Biochemist: Which surface of the target does this minibinder cover? The target is hydroxyisourate hydrolase from Actinomycetes.

Target sequence: MTVSAHVLDGVRGGPVAGVGVRLDRLRGDGTWHRITEGTTDRNGRFGCFESGGLSTGTYRWVFAAGDFFARQNVSSFHPEVPVVFAVEDSSQKYHVPLLLSPFSYTTYRGY

Starting binder, 64 residues: HYTPEEIYRRAKIMLFKLHAAHGAKIDPEFRRKAYELVHRRFPNSDKRIVDKRIEQAIEWLEGI

Co-folded model of the target and the binder:
Amino acid sequence: MTVSAHVLDGVRGGPVAGVGVRLDRLRGDGTWHRITEGTTDRNGRFGCFESGGLSTGTYRWVFAAGDFFARQNVSSFHPEVPVVFAVEDSSQKYHVPLLLSPFSYTTYRGY
Amino acid sequence: HYTPEEIYRRAKIMLFKLHAAHGAKIDPEFRRKAYELVHRRFPNSDKRIVDKRIEQAIEWLEGI
């Protein structure tokens, strides 16, 4: 995958399936263009392949954390979790692990 | 008292956060910090059990 995300349960550390995810790219006018969207698979993963790599620019993953926890009848704090990142080298892969709890999250650039 | 499974679950979360803070590297310094952190959290647990669950958590982390 050229660009990927991995959602993990902040309590158990296991994969989290069924989390809504979208990838957007920032346009010159300051609005976001939707590149792809879906849900995390049974391994908690979602990704996109871009032939030739991602174009340089500003991107974001947006995780629909609020809807996910609401479906489980669990109170939560973040309606969405946006993770904005810069692509400065189109030859690299960009991976974002997200440790997700109802009231907190941790994310970083994985490899 | 903590079961081996509880230790493993806690170690995974603790080491995920340590890994993020450590520049996403699993080098000798990360491993030293991981052992120190997890043993400090479980000071009364069997050292061999704790060590084994730390190594399991590191292996899991390498697969992220």

Structural biologist: It covers a patch of strands bearing the target's L8, P97, L99 and T106, along with the loop from G10 to G13 and another carrying Y108 and Y111. The binder's first helix lays I13, F16, H19 and A20 across this surface, while W60 and I64, near its C terminus, meet the target's L8. Every structure and binding outcome here is a computer prediction, not a measurement.

Biochemist: Is binding impaired by F to I at position 16 of the binder?

Structural biologist: Yes, it's predicted to be severely impaired. F16 lies against the target's L8, P97, L99, T106 and Y108, and with isoleucine the binder has no reliable placement. A shorter, branched side chain probably cannot span that largely hydrophobic patch. The starting design remains the incumbent, our best so far.

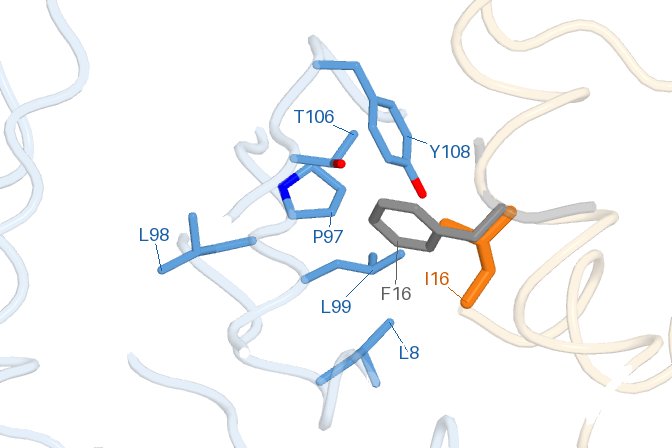
F to I at position 16, with the old side chain gray, the new one orange, and target L8, P97, L98, L99, T106 and Y108 blue. Dashes in these pictures mark polar contacts in a single prediction; the discussion ignores those that don't recur across predictions.

Biochemist: Verdict on Y to R at position 35?

Structural biologist: Beneficial, as modelled. This position is in the second helix, and neither residue keeps a steady hold on the target, so the contacts don't explain the gain. R35 is carried forward in the new incumbent.

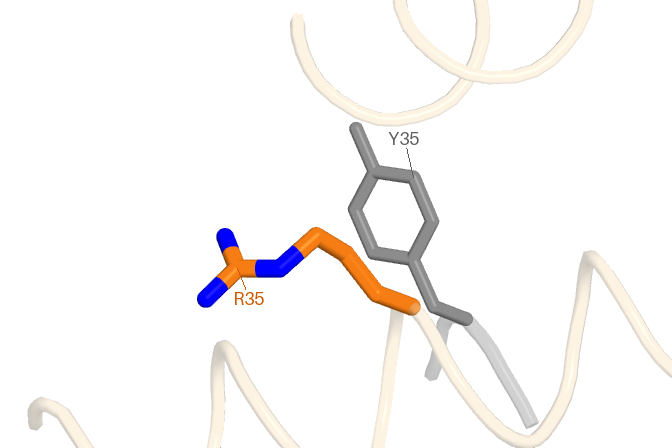
Y to R at position 35, with no target residue near enough to show.

Biochemist: Is K to L at position 17 a help, a hindrance, or neither for binding?

Structural biologist: A major hindrance, by prediction. K17, in the first helix, only grazes the target's L99 and T106, yet leucine leaves the binding arrangement uncertain. So light a contact hardly accounts for so large a loss. K17 stays.

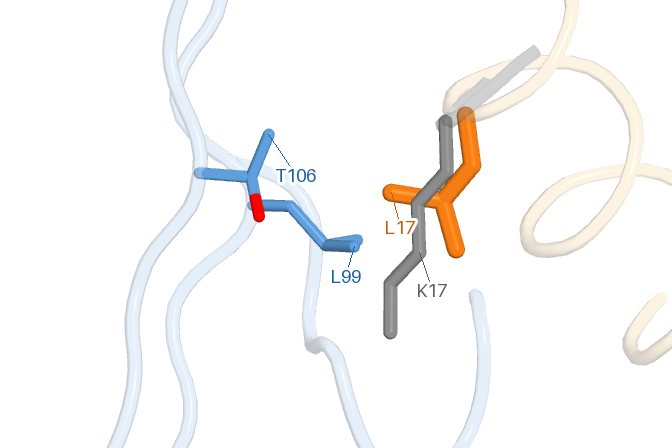
K to L at position 17, beside target L99 and T106.

Biochemist: Does A to M at position 24 impair binding?

Structural biologist: Yes, predicted binding falls sharply. A24 sits in the loop after the first helix, resting on the target's Y108. With methionine, no convincing complex emerges, perhaps because a long side chain is hard to accommodate there.

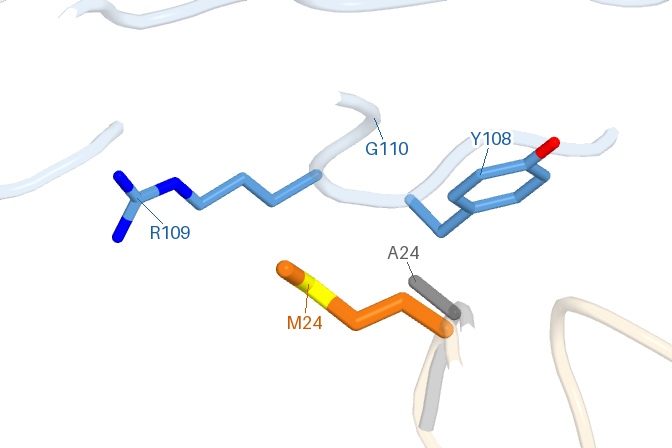
A to M at position 24, near target Y108, R109 and G110.

Biochemist: Your verdict on I to V at position 13?

Structural biologist: Detrimental, in the prediction. I13 nestles against the target's G10, V11 and L99. Valine, one carbon smaller, merely brushes D9, G10, R12, G13 and L99. The binder's F16 gains contact with target L98, but that apparently doesn't make up for the looser fit.

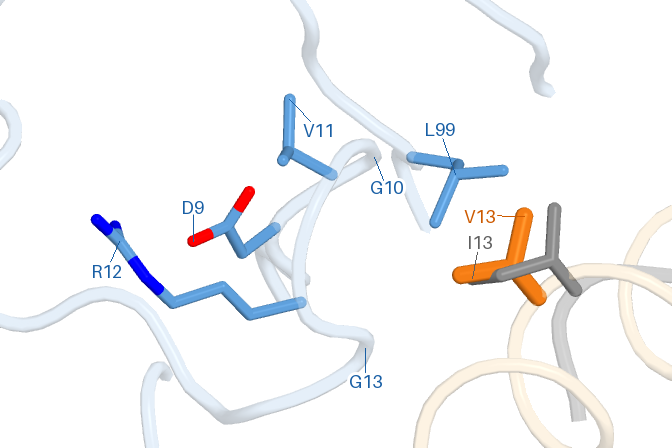
I to V at position 13, with target D9 through G13 and L99.

Biochemist: Does K to E at position 17 help, hinder, or do neither?

Structural biologist: It's expected to hinder. Of lysine's faint contacts with target L99 and T106, glutamate keeps only the latter. Both replacements tried here remove a positive charge and both do worse, so the charge may matter, though no salt bridge to the target supports that idea.

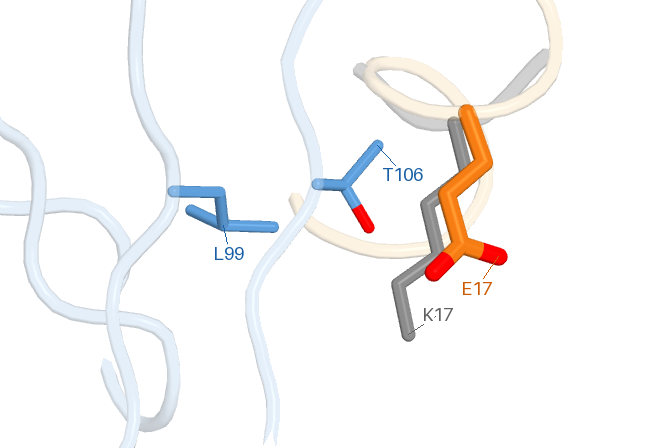
K to E at position 17, beside target L99 and T106.

Biochemist: Is binding impaired by H to L at position 19 together with K to R at position 25?

Structural biologist: Not at all; it's predicted to be enhanced. H19 both leans on the target's Y108 and hydrogen-bonds to it. Leucine gives up the bond but keeps the packing, offering a nonpolar surface suited to the ring. In the binder's loop, K25 has no lasting target contact, whereas arginine just reaches the target's Y111. Neither substitution can be credited alone, and both enter the incumbent.

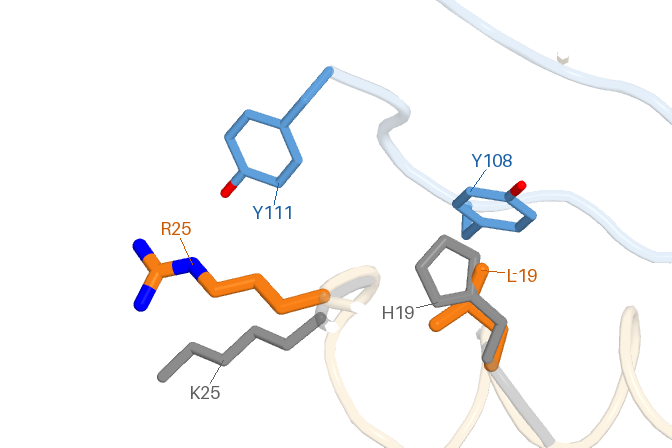
H to L at position 19 and K to R at position 25, with target Y108 and Y111.

Biochemist: Verdict on A to F at position 24?

Structural biologist: Detrimental to computed binding. In the incumbent, alanine touches the target's Y108 and Y111. Phenylalanine lies along R109, G110 and Y111 instead, which suggests that the ring cannot fit the spot beside Y108.

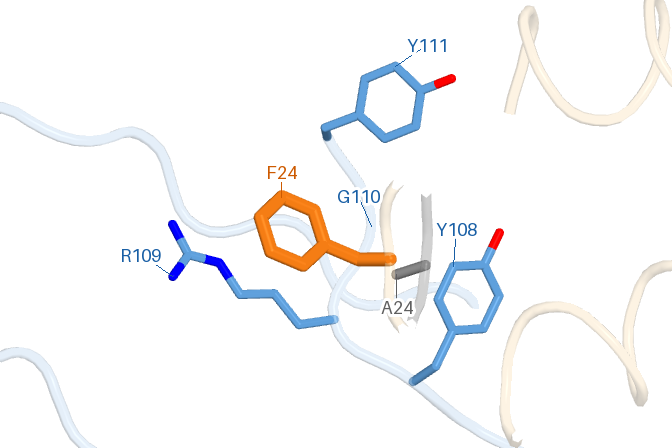
A to F at position 24, with target Y108 through Y111.

Biochemist: And A to G at position 24: a help, a hindrance, or neither?

Structural biologist: A help, according to the prediction. Glycine only skims the target's Y108, R109 and Y111, but the binder's neighbouring R25 now settles against Y111. Losing the methyl group, or gaining backbone freedom, may let the loop sit better. G24 joins the incumbent.

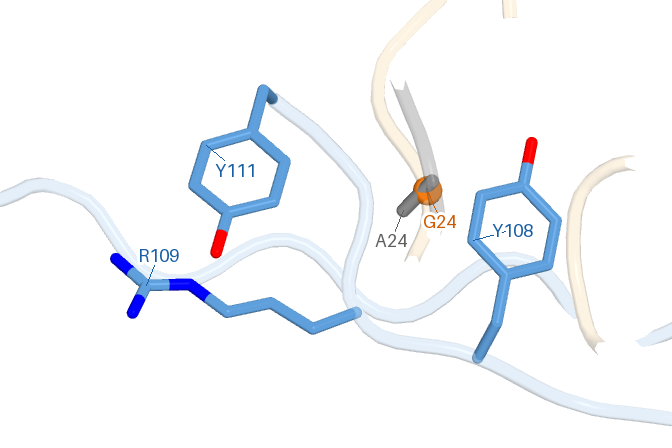
A to G at position 24, with target Y108, R109 and Y111.

Biochemist: Does binding suffer with F to L at position 16?

Structural biologist: Yes, heavily, as modelled. F16 reaches the target's L8, P97, L98, L99, T106 and Y108, while leucine retains only L99 and Y108. The binder's I13 also loses target V11. Since isoleucine fares badly too, hydrophobicity alone seems insufficient, and the broad aromatic ring probably matters.

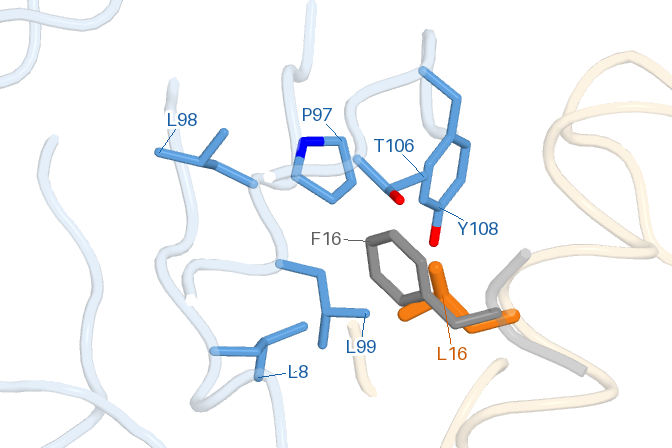
F to L at position 16, among target L8, P97, L98, L99, T106 and Y108.

Biochemist: What's the verdict on R to I at position 9?

Structural biologist: Neutral for predicted binding. Either side chain at this first-helix position rests against the target's R12. Removing a positive charge beside another might look attractive, but it brings no clear gain, and the incumbent keeps R9.

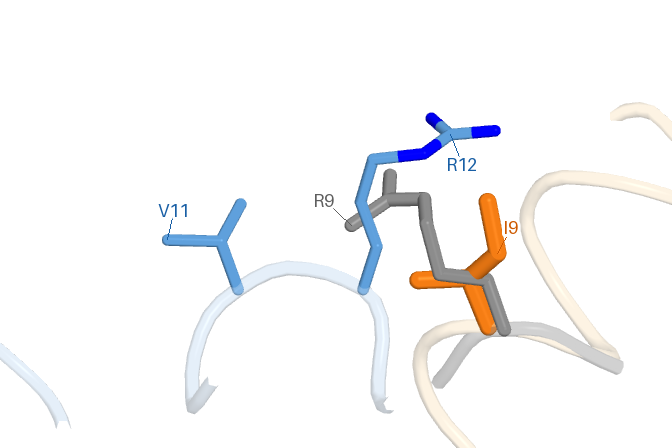
R to I at position 9, near target V11 and R12.

Biochemist: Would you call R to H at position 25 a help, a hindrance, or neither?

Structural biologist: Neither, really; computed binding is about the same. Histidine lies against the target's Y111 as arginine does, plausibly because both offer a flat group to the tyrosine ring. R25 stays.

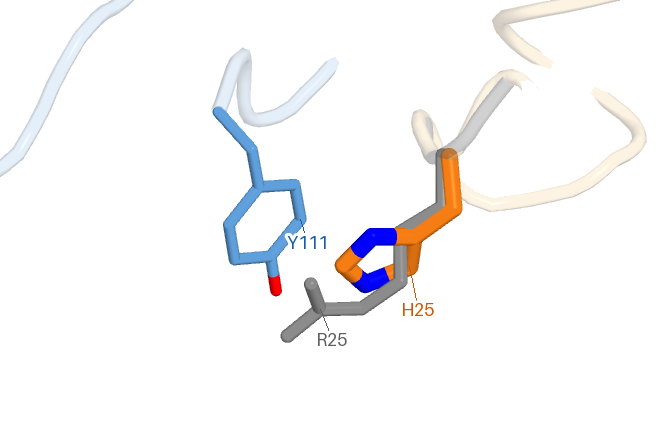
R to H at position 25, beside target Y111.

Biochemist: Is binding weakened by L to A at position 19?

Structural biologist: Yes, it's predicted to weaken. Alanine still meets the target's Y108, though presumably it covers less of the ring. Farther away, the binder's I64 loses a backbone hydrogen bond to target H6, so the effect may extend across the interface.

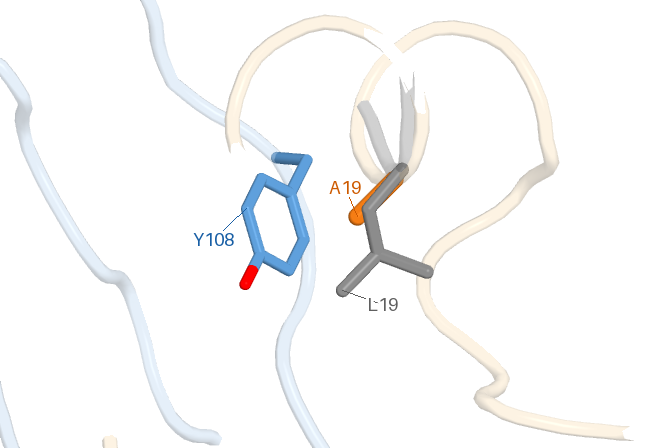
L to A at position 19, beside target Y108.

Biochemist: Verdict on R to I at position 10, combined with H to Y at position 22?

Structural biologist: Detrimental, by prediction. Both positions are in the first helix, and neither engages the target consistently before or after. The contacts offer no explanation, and either substitution could be responsible.

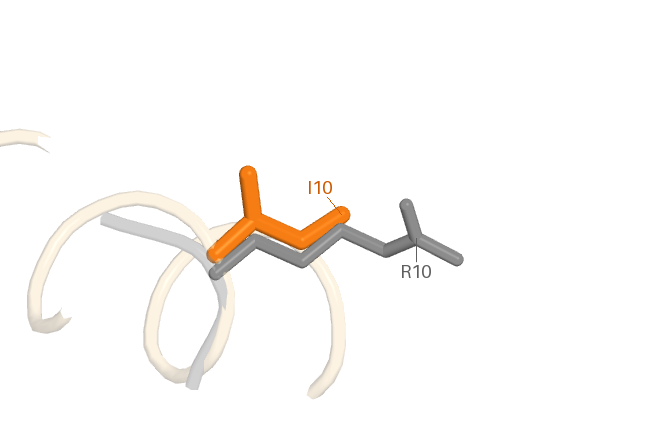
R to I at position 10, with no target residue close enough to draw.

Biochemist: Is S to A at position 45 a help, a hindrance, or neither?

Structural biologist: Neither, as modelled. This binder loop position has no persistent contact with the target, with or without the hydroxyl. The incumbent is unchanged.

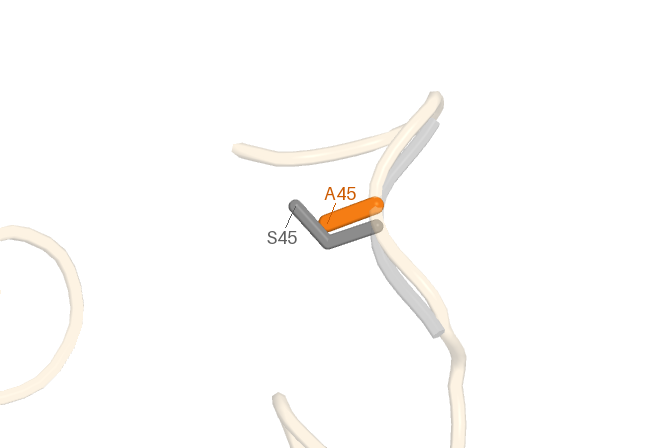
S to A at position 45, with no target residue within drawing range.

Biochemist: Is binding impaired by G to S at position 24?

Structural biologist: Yes, it's expected to be impaired. Where glycine makes only glancing contacts, serine presses on the target's Y108 and hydrogen-bonds to the backbone of R109. The binder's I13 also picks up target G10. Added contacts need not make a better design: glycine may permit a loop shape that even a small side chain disturbs.

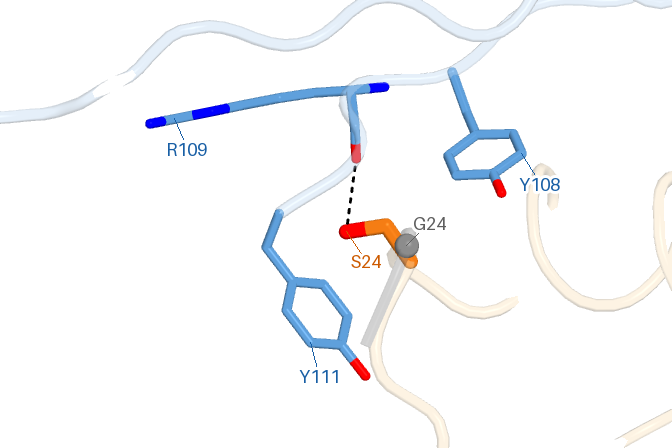
G to S at position 24, with target Y108, R109 and Y111.

Biochemist: Your verdict on G to I at position 24 with W to I at position 60?

Structural biologist: Strongly detrimental, in the prediction. G24 lightly touches the target's Y108, R109 and Y111, and W60, in the third helix, lies on the target's L8 and G13. With both replaced, the binder cannot be placed with confidence. Crowding in the loop and loss of the broad indole are both plausible causes, but this design cannot separate them.

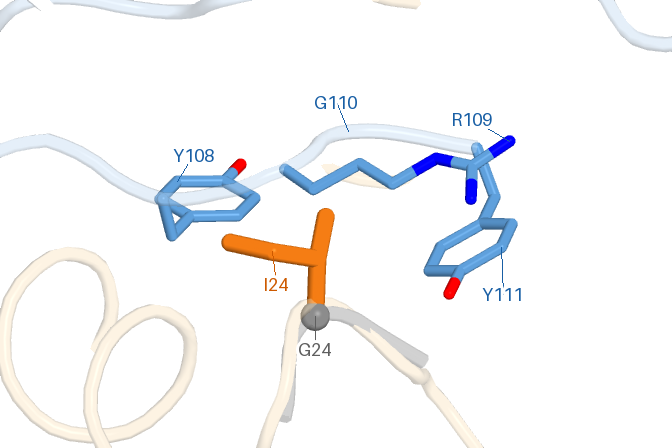
G to I at position 24, laid onto the earlier design's pose, with target Y108 through Y111.

Biochemist: Which design is best overall?

Structural biologist: The one carrying Y to R at position 35, H to L at position 19, K to R at position 25 and A to G at position 24. It is predicted to bind far better than the start, and its interface is modelled with confidence.

Final sequence: HYTPEEIYRRAKIMLFKLLAAHGGRIDPEFRRKARELVHRRFPNSDKRIVDKRIEQAIEWLEGI

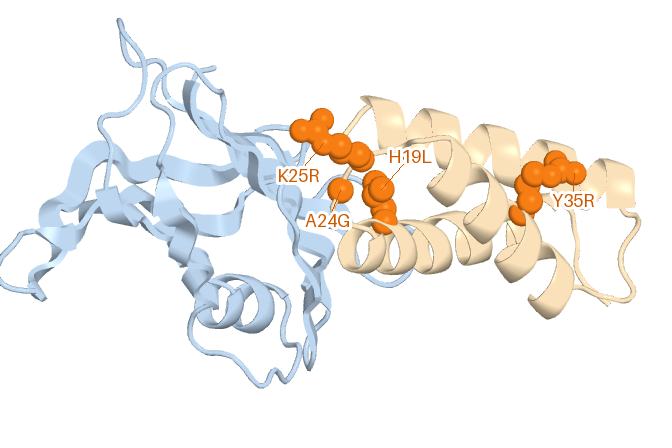
The whole final complex, with the target pale blue, the binder pale orange, and side chains that differ from the start as orange spheres.

Biochemist: So what does this target want from a binder?

Structural biologist: The predictions favor a first helix with a well-filled hydrophobic face. That means phenylalanine at 16 over the target's strands, isoleucine rather than valine at 13 against target V11 and L99, and leucine rather than alanine at 19, joining A20 on target Y108. In the following loop they favor glycine at 24, with arginine or histidine at 25 against target Y111.

The binder's K12 hydrogen-bonds to the backbone of target R12, its W60 and I64 cover target L8, and the backbone of G63 and I64 bonds to target H6, R45 and H95, though none of these positions is tested alone. Position 9 accepts arginine or isoleucine. K17 and R35 are preferred for reasons the contacts leave open.

The predictions argue against trading the ring at 16 for a branched aliphatic side chain, trimming 13 or 19, putting leucine or glutamate at 17, or adding a side chain at 24, even one that gains a hydrogen bond.